Client: How does a small protein grip a site that combines an exposed strand edge, oily side chains and scattered charges? My target is a FeoA domain-containing protein from Bowdeniella nasicola.

Target sequence: MTLAQLIAAAPRRGLHRRLPAGSLRITDIDVVPAARLRVREMGLRVGQVIRIAQRGAFGGLVLAIGTSRVAIDRATAQHISVEEIQP

Starting minibinder: METAREVVERKREAIEEDVRRVARREPNPEGVIYFLLWSEELGDGFARARVYFRRREDGEVPLRIEPLPPQ

Structure prediction before any mutation:
Amino acid sequence: MTLAQLIAAAPRRGLHRRLPAGSLRITDIDVVPAARLRVREMGLRVGQVIRIAQRGAFGGLVLAIGTSRVAIDRATAQHISVEEIQP
Amino acid sequence: METAREVVERKREAIEEDVRRVARREPNPEGVIYFLLWSEELGDGFARARVYFRRREDGEVPLRIEPLPPQ
Repeated sequence: MTLAQLIAAAPRRGLHRRLPAGSLRITDIDVVPAARLRVREMGLRVGQVIRIAQRGAFGGLVLAIGTSRVAIDRATAQHISVEEIQP
Repeated sequence: METAREVVERKREAIEEDVRRVARREPNPEGVIYFLLWSEELGDGFARARVYFRRREDGEVPLRIEPLPPQ
């Protein structure tokens, strides 16, 4: 499931979306090879554990990757797939 | 055709809004947020920016947006 699909599937109530609160693992990053190193430098790599910290102002997400925050737009969210981590 | 700097500038207001929203929730008054912004006109599809912020007690959030190079 892509992060864009997660946003689209989340229940909506006005400006508030009820996004998953738990940890997610990145399962795929669909970018050209030239871009893969650049996104990896920001902590976006297959196997990386992330959380959704909040909604973004332009329909995207702010991701928590360890102590870092990475904001992505909705178009970028179409390129990153995740799965929920079961406790 | 856009450069990475032009993408960041075009989206400046949205970037600033996101940073202010994050800064208001962060327990640490100082921080850094990275932005990854897709653009079909860039060779590798993404503009990157690093944004430093400092939340003041009066509620203002001064910030500095640093576009990152394409390497």

Consultant: It must replace the hydrogen bonds that polar groups make with water while covering the nonpolar surface. All structures and binding changes here are computed, not measured.

The binder's first strand pairs with the backbone of target R69 and A71, and its helix lies against the target's Q54 to F58 stretch. Its second strand faces the target helix bearing A35, R38 and M42. Each mutant is made from, and compared with, the best design so far, the incumbent.

Client: What happens with E to V at position 26 and L to N at position 36?

Consultant: Computed binding goes down sharply. Binder L36, on the first strand, nestles among target V39, M42, I72 and T76; asparagine keeps only the M42 packing, though it makes backbone hydrogen bonds. Loop residue 26 also loses its salt bridge to target R69. Either loss could matter, and the starting design stays.

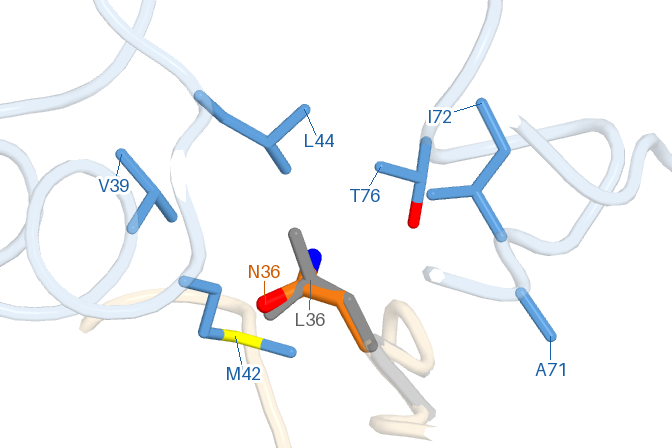
L to N at position 36, with the old side chain gray, the new one orange, and target residues including V39, M42, I72 and T76 blue. Here and below, any dashes link polar atoms that lie close in one sampled model; a bond that most other predictions lack is treated as absent in the text.

Client: And L to Q at position 36 alone?

Consultant: It is predicted to diminish binding greatly and is dropped. Glutamine touches target M42 and V70 but leaves V39, I72 and T76. The binder shifts, losing the salt bridge from its K11 to target D73. A polar amide seems poorly suited to this largely nonpolar patch.

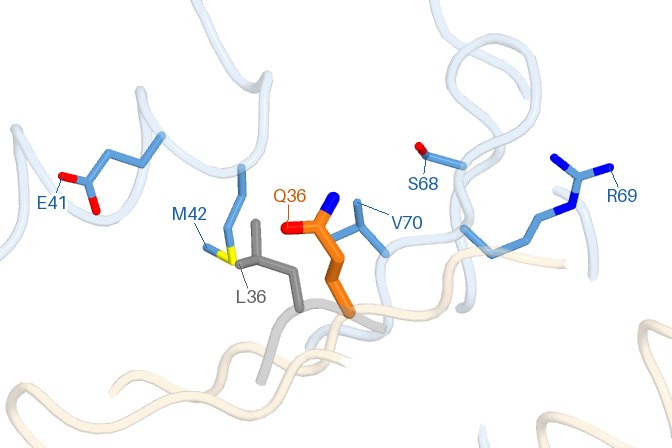
L to Q at position 36 near target M42, R69 and V70, with the old binder laid onto the new pose.

Client: What about F to Y at position 46?

Consultant: That is predicted to be neutral, so phenylalanine stays. This second-strand ring trades target V31 for R38 and V39 and adds a hydrogen bond to T76. Meanwhile, binder L36 and W38 each lose a contact with target T76, perhaps offsetting the gain.

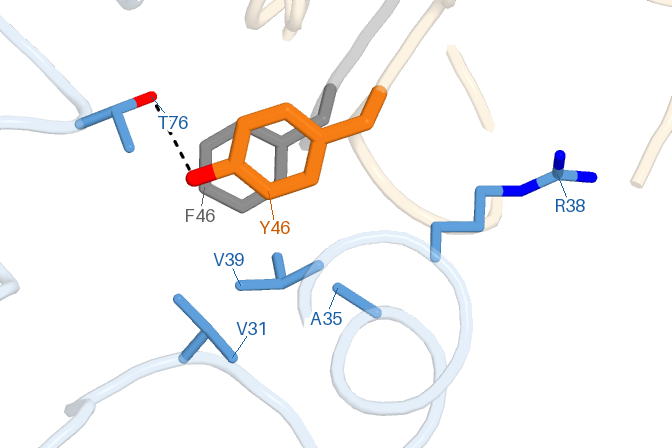
F to Y at position 46 among target V31, A35, R38, V39 and T76.

Client: How do V to Y at position 22 and R to Q at position 48 fare?

Consultant: Computed binding hardly moves, and neither is kept. On the second strand, glutamine replaces a like-charge encounter with target R38 with a hydrogen bond, but forfeits the salt bridge to target E41. The helix tyrosine hydrogen-bonds to target R69, which loses its bridge to binder E26. These exchanges may cancel.

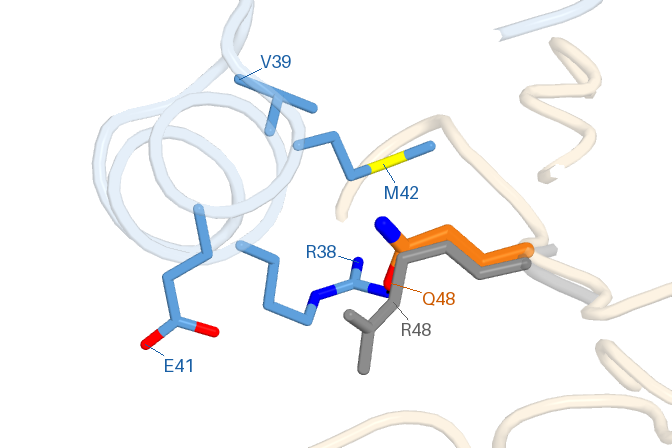
R to Q at position 48 beside target R38, E41 and M42.

Client: What does D to V at position 18 do?

Consultant: It is predicted to leave binding about level, so aspartate stays. Valine on the helix still rests against target G56 and A57 but cannot make aspartate's hydrogen bond to the A57 backbone. Removing a charge from the interface may compensate.

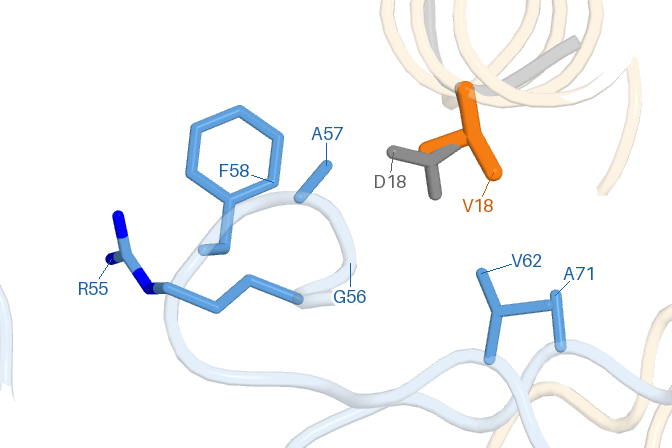
D to V at position 18 near target G56, A57 and F58.

Client: And I to V at position 33 with D to T at position 44?

Consultant: The pair is predicted to boost binding, and this mutant becomes the incumbent. First-strand valine leans on target R69 as isoleucine does. Loop threonine keeps contact with target A35 but gives up the salt bridge to R38, while binder R21 gains contacts with target Q54 and R55. That bridge appears dispensable, but neither mutation can be credited alone.

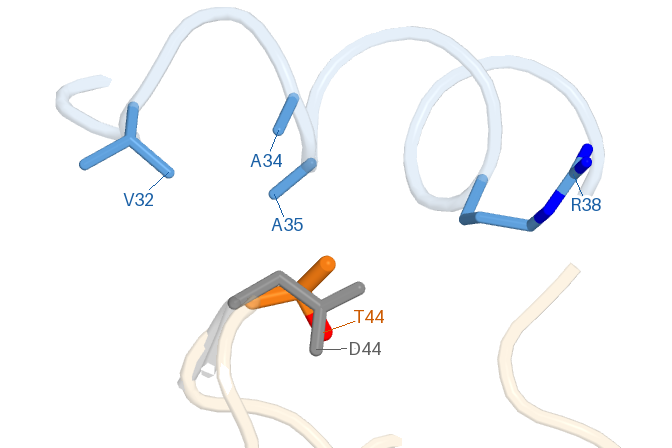
D to T at position 44 near target V32, A34, A35 and R38.

Client: What of E to K at position 17 and R to Q at position 21?

Consultant: Together they are predicted to be neutral and are set aside. Both lie on the helix. Lysine largely withdraws from target A57, and glutamine stays against target Q54 without arginine's hydrogen bond to the R55 backbone. Those lost contacts may contribute little.

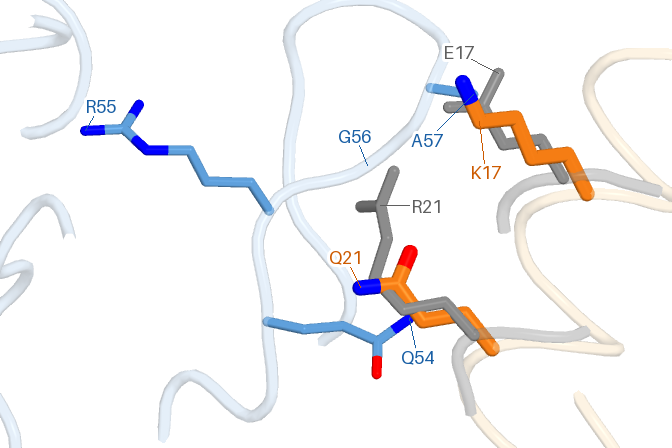
E to K at position 17 and R to Q at position 21 beside target Q54 through A57.

Client: How about D to T at position 18?

Consultant: Computed binding goes up, so T18 joins the incumbent. Threonine keeps the contact with target G56 and the hydrogen bond to the A57 backbone. Binder E13 now reaches target F58, and binder R21 switches its hydrogen bonding to target Q54 and G56. Threonine plausibly succeeds by shedding the charge while preserving the bond, whereas valine sheds both.

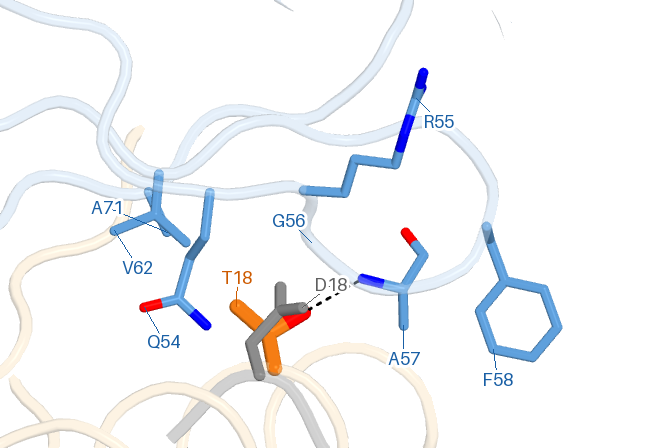
D to T at position 18 alongside target Q54 through F58.

Client: What comes of N to D at position 28?

Consultant: Predicted binding is essentially unchanged, and asparagine remains. Neither residue makes lasting contact with the target from this loop, so the added charge has no evident partner.

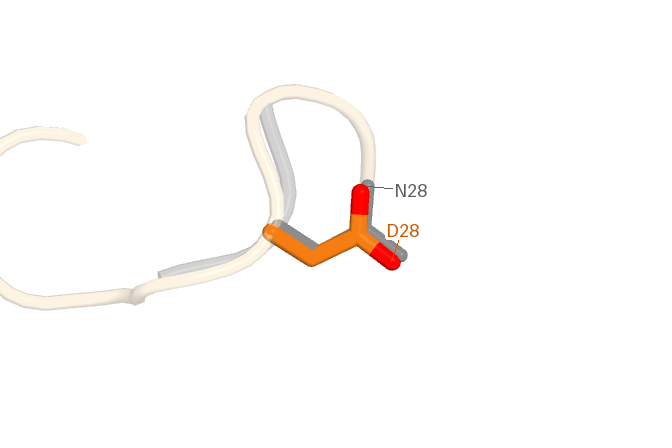
N to D at position 28, with no target residue close enough to draw.

Client: And A to V at position 14 with R to Y at position 48?

Consultant: This mutant is computed to be unfavorable and is discarded. Valine on the helix still meets target F58, but tyrosine loses arginine's hold on target R38 and M42. The bridge from binder K11 to target D73 also disappears. Extra bulk at 14 or lost packing at 48 could be responsible.

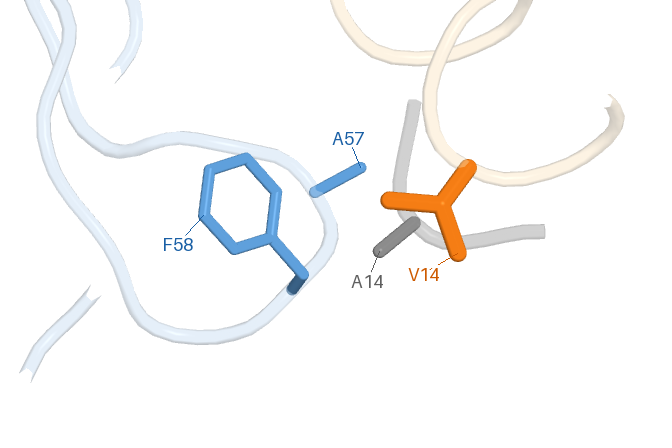
A to V at position 14 next to target A57 and F58.

Client: What about E to D at position 26 and T to W at position 44?

Consultant: These loop mutations are predicted to be neutral, leaving the incumbent in place. The shorter aspartate no longer reaches target R69, while tryptophan extends from target A35 onto A34 and R38. Wider packing may balance the missing salt bridge, or both may matter little.

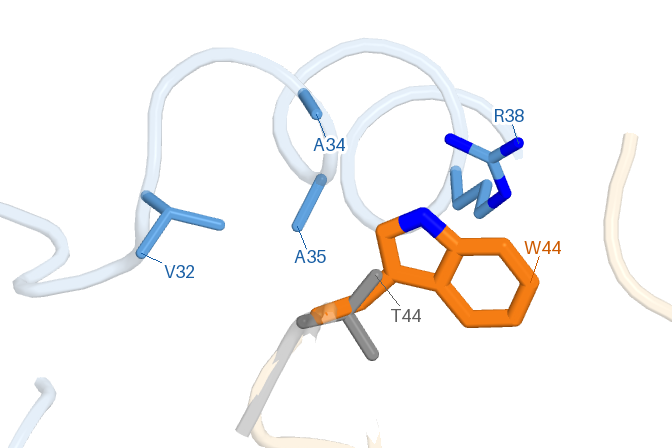
T to W at position 44 beside target V32, A34, A35 and R38.

Client: How does Y to L at position 34 fare?

Consultant: Computed binding holds about steady, and tyrosine is retained. Leucine adds contact with target M42, but both residues pair with target R69 and A71 through the first strand's backbone, which probably matters more here.

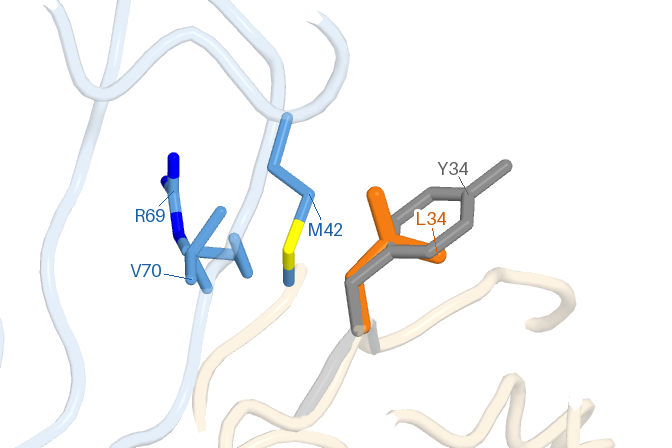
Y to L at position 34 near target M42, R69 and V70.

Client: And V to I at position 32 with F to Y at position 46?

Consultant: The combination is predicted to be deleterious and is not kept. First-strand residue 32 only grazes target R69 either way. Tyrosine exchanges target H79 for A35 and V39, while binder L36 loses its packing against target M42 and its hydrogen bond to T76. Since this tyrosine alone is neutral in the starting design, the cost may come from isoleucine or from the changed surroundings.

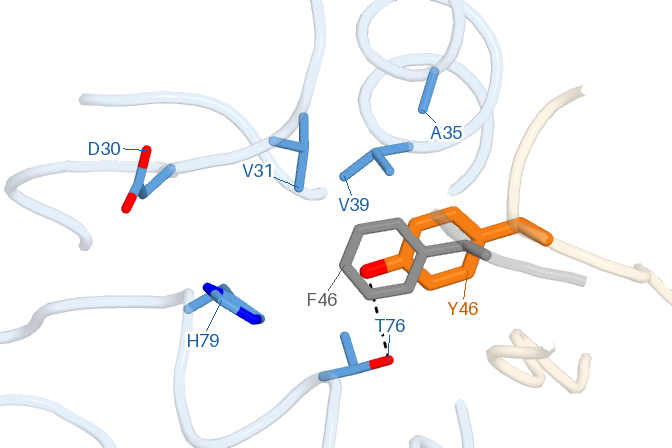
F to Y at position 46 among target V31, A35, V39, T76 and H79.

Client: What happens with W to Y at position 38 and L to T at position 42?

Consultant: They are predicted to be beneficial, and both enter the incumbent. On the first strand, tyrosine preserves tryptophan's backbone hydrogen bonds to target D73 and T76 and its packing against A75 and H79. Binder loop residue 42 has no stable target contact before or after. The contacts do not explain this gain.

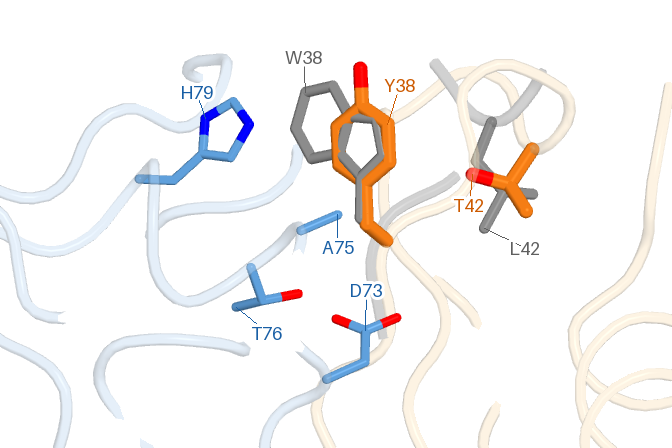
W to Y at position 38 and L to T at position 42, with target D73, A75, T76 and H79.

Client: What about Y to H at position 34?

Consultant: It makes little difference to computed binding, so tyrosine stays. Backbone pairing with target R69 and A71 persists, as it does with leucine, suggesting that this position accepts varied side chains.

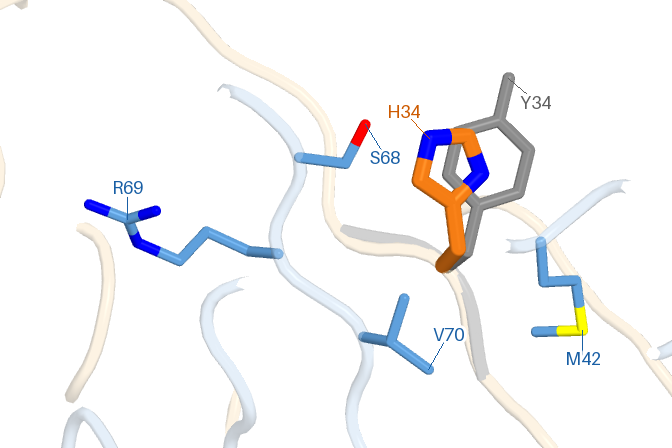
Y to H at position 34 near target M42, S68, R69 and V70.

Client: And V to Y at position 22 with T to Y at position 44?

Consultant: Computed binding goes down, and neither is adopted. Binder Y22 reaches beyond target V62 to Q54 and R69, but binder R21 loses its hydrogen bonds to target Q54 and G56. Binder residue 44 only skims the target either way. The larger ring at 22 may unsettle the helix, although it also appears in a neutral pair, so the cause is uncertain.

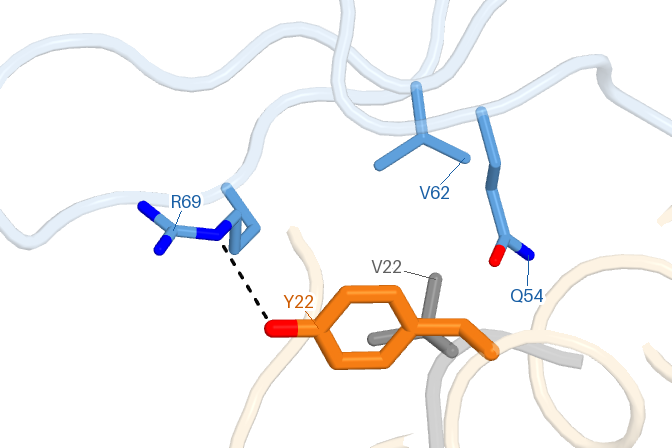
V to Y at position 22 beside target Q54, V62 and R69.

Client: How do F to L at position 35 and R to K at position 48 do?

Consultant: They are predicted to diminish binding, so the incumbent stands. On the first strand, leucine only brushes target A71, where phenylalanine sits against it. Lysine keeps arginine's contacts and adds a salt bridge to target E41. Lost ring packing is a plausible cause, though binder E13, R21 and F46 also lose contacts.

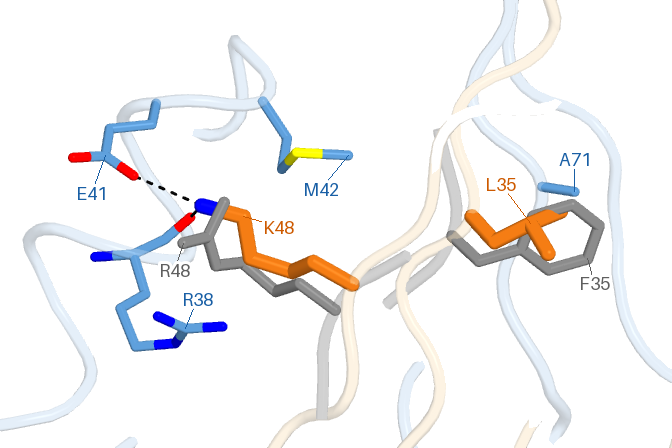
F to L at position 35 and R to K at position 48, with target R38, E41, M42 and A71.

Client: What of E to D at position 13 and F to Y at position 53?

Consultant: That mutant is predicted to be neutral and is not carried forward. The shorter acid on the helix mostly loses touch with target F58, suggesting a minor contact. Second-strand residue 53 has no steady target partner in either form.

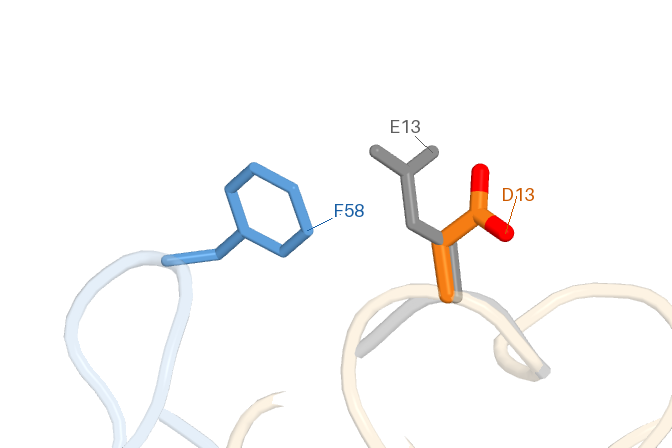
E to D at position 13 near target F58.

Client: Which design comes out best overall?

Consultant: The incumbent with D to T at position 18, I to V at position 33, W to Y at position 38, L to T at position 42 and D to T at position 44. Its predicted binding is far better than the start's, and its interface is modelled with confidence.

Final sequence: METAREVVERKREAIEETVRRVARREPNPEGVVYFLLYSEETGTGFARARVYFRRREDGEVPLRIEPLPPQ

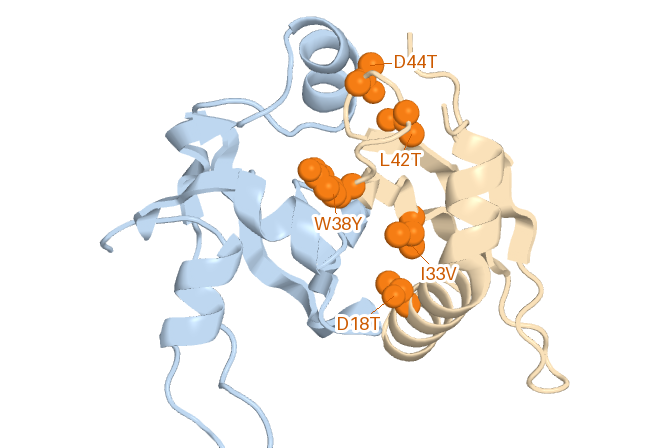
The whole final complex, with the target pale blue, the binder pale orange and side chains that differ from the start as orange spheres.

Client: So what does this target want from a binder?

Consultant: The predictions favor a strand paired with target R69 and A71 through binder positions 34 and 36. Position 34 accepts tyrosine, leucine or histidine, but 36 favors nonpolar leucine against target V39 and M42. The best design surrounds it with aromatic rings: binder F35 on target A71, binder Y38 on target A75 and H79, and binder F46 on target V31, T76 and H79. On the helix, the predictions favor a small, uncharged hydrogen-bonding residue at 18, facing the target's A57 backbone. Binder V33 with T44, and Y38 with T42, are supported only as pairs.

Above all, avoid polar amides at 36. Be cautious about enlarging 14 or 22 and shrinking 35, though that evidence comes from double mutants. An extra salt bridge or hydrogen bond does not reliably raise computed binding, so check what neighboring residues give up.